# A two-helix minibinder against a putative amidophosphoribosyltransferase

The starting design was a 69-residue minibinder, two helices joined by a loop, lying against a putative amidophosphoribosyltransferase from Chloracidobacterium. All structures and binding outcomes here were computed, and none has been checked by experiment.

Target sequence: MSGHAWKVMVGKLYQSARHILEAGSDAVLLLLAPQVCRQCGAWVERQADGTACRACWEAWFAEQSRYRPGCHRCGRWVAADATMVQPQKQCAQCANWSLTWARSGGVYTGALRTALLTLKHTPRLPTPLVQRLHATWHEQSVLHTSDILVPIPLAPRRERARGYNQAVRLAEAVAQVARRPVVTEAVARVIETYPHRAGLDARARRQALEGAFRVIRPRLIANRRVLLVDDVLTSGVTLDTAARALLAAGAAEVSALTAARTLRHTSLA

Starting design: MSEEEKEIEKLRELAKTYQRFRWSLEDIVDEIDDIMDENGDLSDEQAEEFYKKFEDAFDKFYEKLEEIQ

Both binder helices lay along the target's N-terminal helix, covering a largely hydrophobic stripe from Trp6 to Leu21. The first also reached the target's loop around Val36 and Arg38, and turned acidic side chains toward its Arg158. Each trial changed the parent, meaning the best design so far.

Trial 1. E48Q changed a second-helix glutamate that rested on target Trp6. The predicted verdict for binding was no real change, and the parent stayed. Glutamine rested on the same ring, suggesting that this contact did not need a charge.

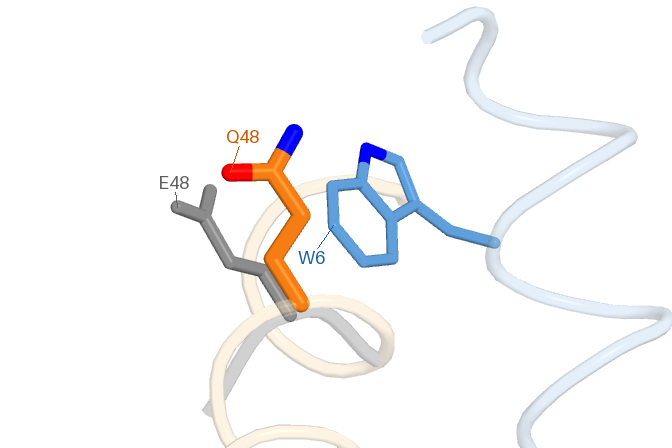
E48Q beside target Trp6, with the old side chain gray, the new one orange and the target blue. Only one of the repeated predictions is pictured each time, with dashes for its possible hydrogen bonds; the text goes by what most predictions agree on, which may be fewer bonds.

Trial 2. R22Y, D33Y, D34N and E49L came together. Binder Arg22 had hydrogen-bonded to the target backbone at Ile20 and Leu21 and paired with target Asp26. Binder Asp33 bonded to target Tyr14, Asp34 paired with target Arg158, and Glu49 had no lasting partner. The modelled result was a large loss of binding. The binder shifted, Tyr22 kept only the Leu21 bond among those polar links, and positions 33 and 34 merely grazed the target. Losing so many polar anchors probably contributed.

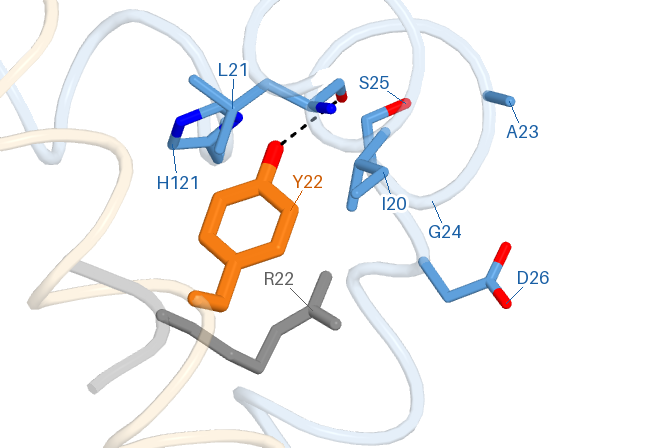
R22Y among target Ile20, Leu21, Gly24, Asp26 and His121.

Trial 3. R20L replaced a first-helix arginine that only brushed target Cys37, Cys40 and Gly41. Predicted affinity improved, and this design became the parent. Leucine settled against target Val36 and Gly41, so a compact hydrophobic side chain apparently suited this loop better than a long charged one, even though some contacts with target Arg158 were lost.

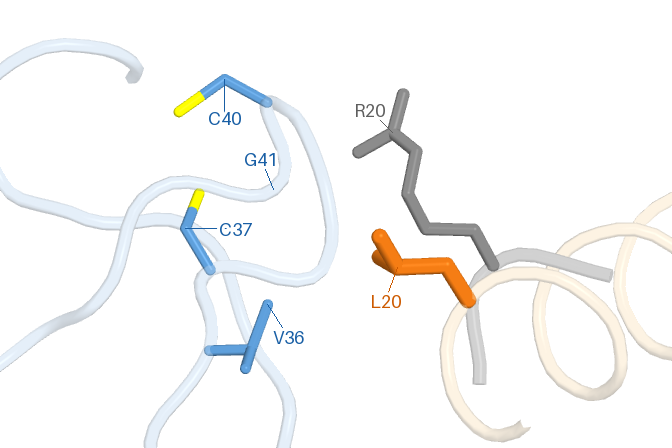
R20L beside target Val36, Cys37, Cys40 and Gly41.

Trial 4. W23D, L25I, V29L and F58S changed four hydrophobic residues. On the target, the tryptophan had touched Val36 and Arg38, the leucine Ala17, Ile20 and Leu21, the valine Tyr14 and Arg18, and the phenylalanine Ile20. In predicted binding, this was a large step backward. Asp23 paired with target Arg38 and Leu29 added target Ala17, but Ile25 hardly reached the surface and Ser58 lost hold. Thinner packing around target Ile20 was a likely cost.

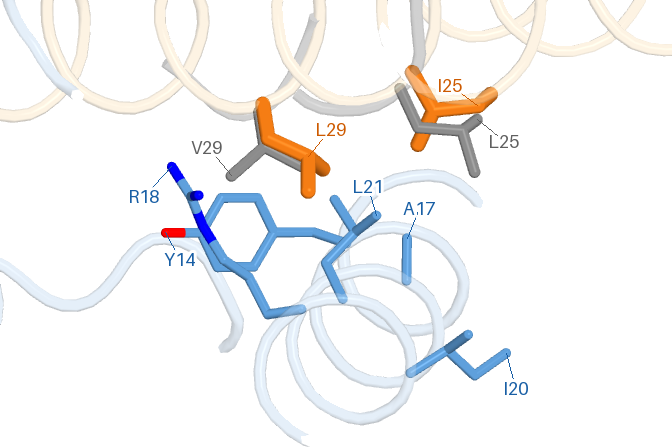
V29L and L25I against target Tyr14, Ala17, Arg18, Ile20 and Leu21.

Trial 5. V29T put a hydroxyl on the side chain lying against target Tyr14 and Arg18. As far as computed binding went, it was neutral, and valine stayed. Threonine kept both contacts, probably because it has nearly the same branched shape.

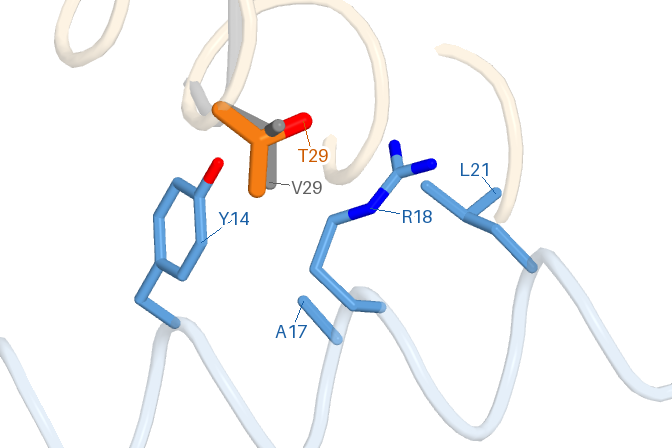
V29T near target Tyr14, Ala17, Arg18 and Leu21.

Trial 6. A15F, L20F, E26V and L42K were combined. Ala15 had touched target Leu32, and Leu20 target Val36 and Gly41. Glu26 lay on target Leu21 and His121 while pairing with Arg38, and the backbone of binder Leu42 bonded to target Lys7. The variant was expected to fall far short of the parent. The binder shifted, with Phe15 on target Trp43 and Phe20 on target Cys40 and Gly41. Lys42 kept the backbone bond, but Val26 lost target Arg38. Added bulk or the missing salt bridge may have been responsible.

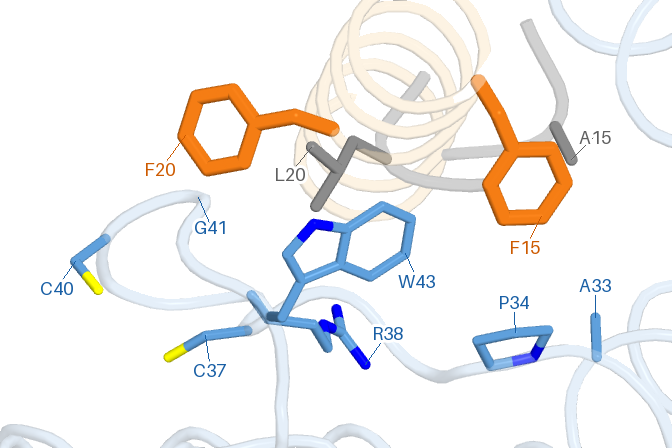
L20F and A15F by the target loop, including Cys40, Gly41 and Trp43.

Trial 7. A15S, W23Y, E26M and N39D all fell in the first helix. On the target, the alanine had touched Leu32, the tryptophan Val36 and Arg38, and the glutamate Leu21, Arg38 and His121, while the asparagine skimmed Ser235. The predicted verdict was improvement, and all four changes joined R20L in the new parent. Ser15 and Tyr23 hydrogen-bonded to the target backbone at Leu29 and Val36, respectively, and binder Gln19 gained backbone partners too. Met26 lay across all of the glutamate's partners, while Asp39 stayed peripheral. The added hydrogen bonds plausibly helped, though no change was isolated.

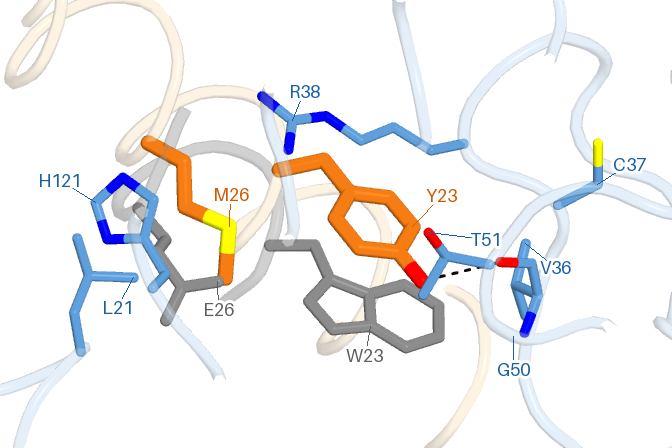
W23Y and E26M with target Leu21, Val36, Arg38, Thr51 and His121.

Trial 8. I28V shortened a first-helix residue that made no lasting contact with the target. The modelled result was essentially unchanged binding, so the parent stayed. Valine made no contact either, which probably explained the indifference.

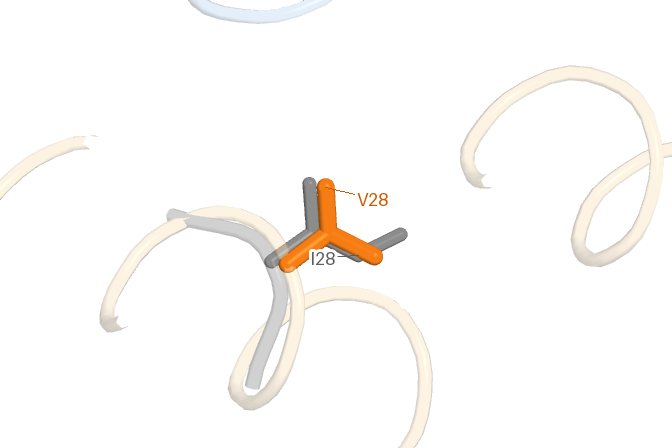
I28V, with no target residue near enough to draw.

Trial 9. E48Q was tried on the new parent, where the glutamate still touched target Trp6. Predicted affinity was about the same, and the change was not kept. Glutamine again preserved the contact, apparently serving as well as the acid.

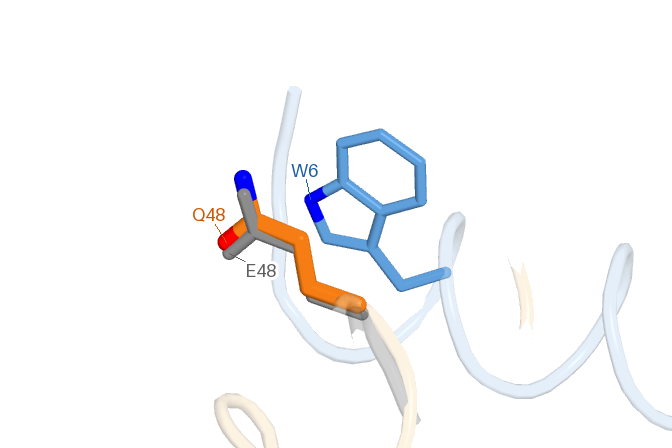
E48Q next to target Trp6.

Trial 10. Y23W, D27Y, L42E and F58I came together. Tyr23 had bonded to the backbone of target Val36, Asp27 paired with target Arg38, Leu42 bonded through its backbone to target Lys7, and Phe58 covered target Ile20. In predicted binding, this was a long step back. Tyr27 found target Leu117 and Thr118, and Glu42 kept its bond and added target His196. However, the Val36 bond, the salt bridge and position 58's contact with Ile20 all disappeared, which seemingly outweighed those gains.

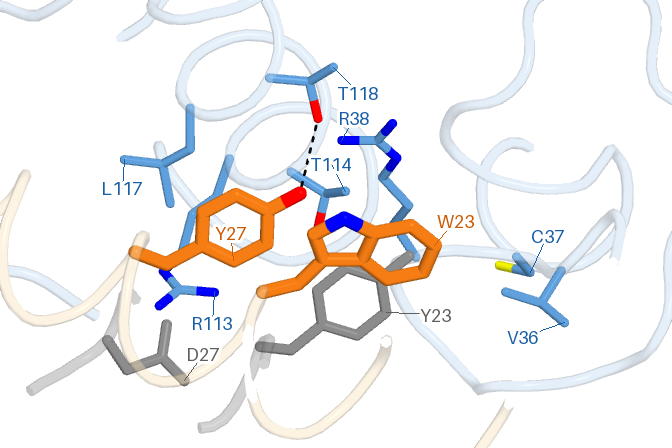
Y23W and D27Y near target Val36, Arg38, Leu117 and Thr118.

Trial 11. The changes were K16A, D27I, D33N and E48H. Lys16 had engaged target Val36, Gly41 and Trp43, and Asp27 target Arg38. Asp33 met target Tyr14, Arg18 and Arg158, and Glu48 target Trp6. For computed binding, the set was strongly detrimental. Ala16 retained only Trp43, Asn33 only Tyr14, and Ile27 turned to target Leu117, while His48 stayed on Trp6. Removing acids that had paired with target Arg18 and Arg38 was one likely cause.

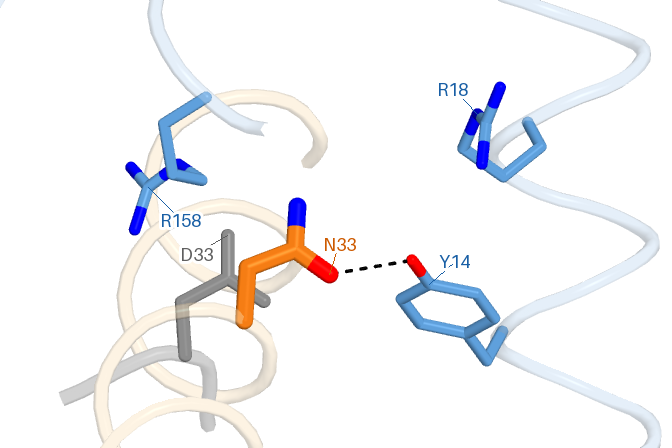
D33N among target Tyr14, Arg18 and Arg158.

Trial 12. E38Q neutralized a glutamate late in the first helix that only grazed target Arg205. The variant was expected to roughly equal the parent, which stayed. Glutamine just brushed target Tyr194, so neither residue seemed to contribute much.

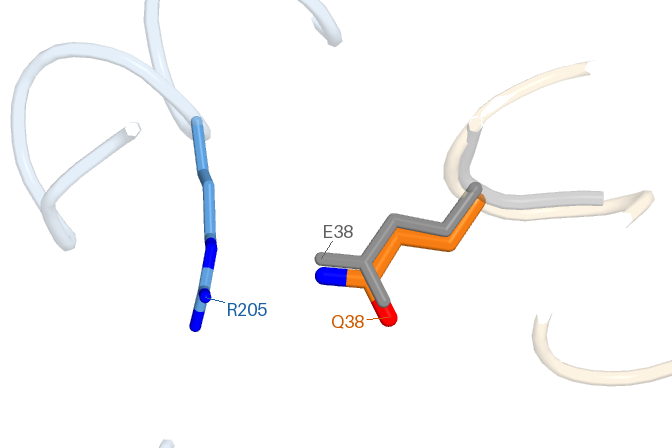
E38Q near target Arg205.

Trial 13. V29H, D34S, D44P and F54Y spanned both helices. On the target, the valine had touched Tyr14 and Arg18, and the phenylalanine Leu13, Tyr14 and Ala17. Binder Asp34 skimmed target Lys120, while Asp44 touched target Gly3 and paired with Lys7. The predicted verdict was severe impairment. His29 and Tyr54 kept their neighbours, the histidine adding a bond to Tyr14, but Ser34 had no partner and Pro44 lost the salt bridge. That loss, or polar groups in the hydrophobic stripe, might have mattered; the contacts did not settle it.

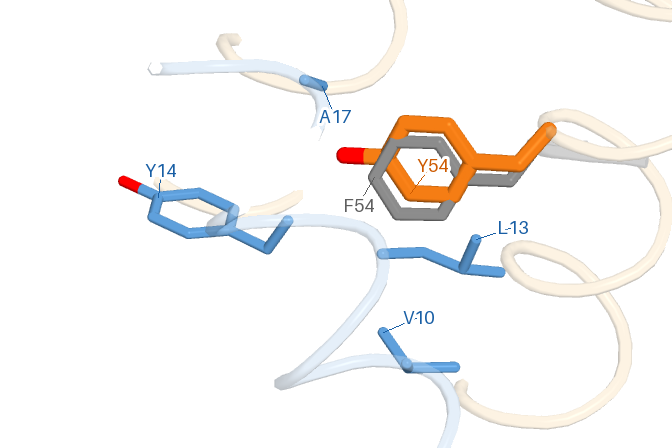
F54Y against target Val10, Leu13, Tyr14 and Ala17.

Trial 14. E48M made the residue resting on target Trp6 hydrophobic. The modelled result was no appreciable change in binding, and the parent stayed. Methionine touched the same ring, again suggesting a tolerant position.

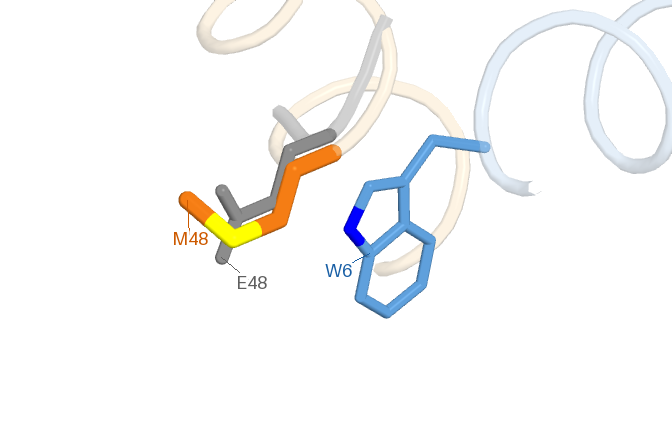
E48M beside target Trp6.

Trial 15. M26Q, D37S, E38D and F58N were combined. Met26 had spanned target Leu21, Arg38 and His121, and Asp37 paired with target Arg157 and Arg158. Glu38 grazed target Arg205, and Phe58 covered target Ile20. Predicted affinity was greatly reduced. Gln26 bonded to His121 but left Arg38, Ser37 lost the salt bridges, and Asp38 touched target Arg197. Binder Asn58 and Phe21 were both off Ile20. Lost packing and lost charge pairing could each have contributed.

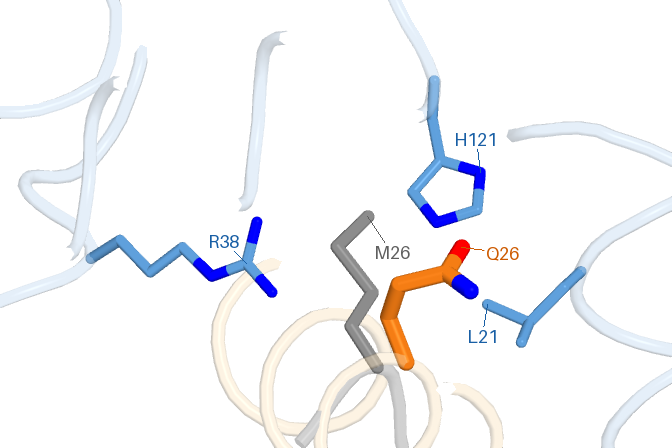
M26Q with target Leu21, Arg38 and His121.

The best design was that of trial 7, which carried A15S, R20L, W23Y, E26M and N39D and was predicted to bind better than the start.

Final design: MSEEEKEIEKLRELSKTYQLFRYSLMDIVDEIDDIMDEDGDLSDEQAEEFYKKFEDAFDKFYEKLEEIQ

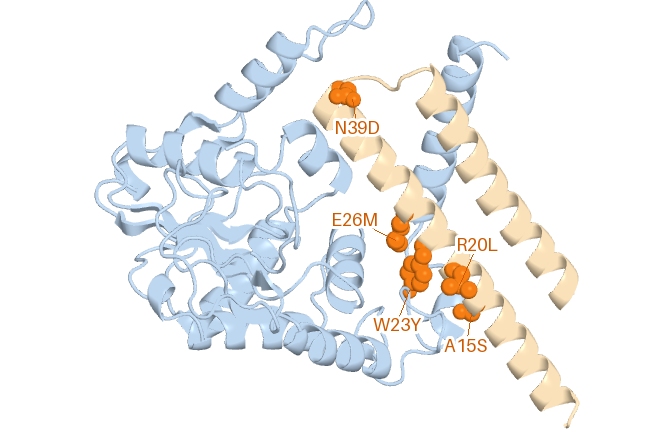
The final complex, with the target pale blue, the binder pale orange and the changed side chains as orange spheres.

The predictions favored hydrophobic cover for the target's N-terminal helix, supplied by binder residues including Phe21, Leu25, Phe54 and Phe58, with a small branched residue at 29. Against the target's Val36 loop they favored leucine at binder position 20, the only gain traced to a single change. Ser15 and Tyr23, which bonded to target backbone, and the flexible Met26 were favored as part of a group.

They also favored keeping binder Arg22 and the acids at 27, 33, 37 and 44, those acids facing target arginines and Lys7. Binder positions 28, 38 and 48 tolerated the single changes tried, without gain. Designs that removed those acids, replaced Phe58 or crowded the loop with phenylalanines were all predicted to bind far worse, so such changes looked best avoided, although each came only in combination with others.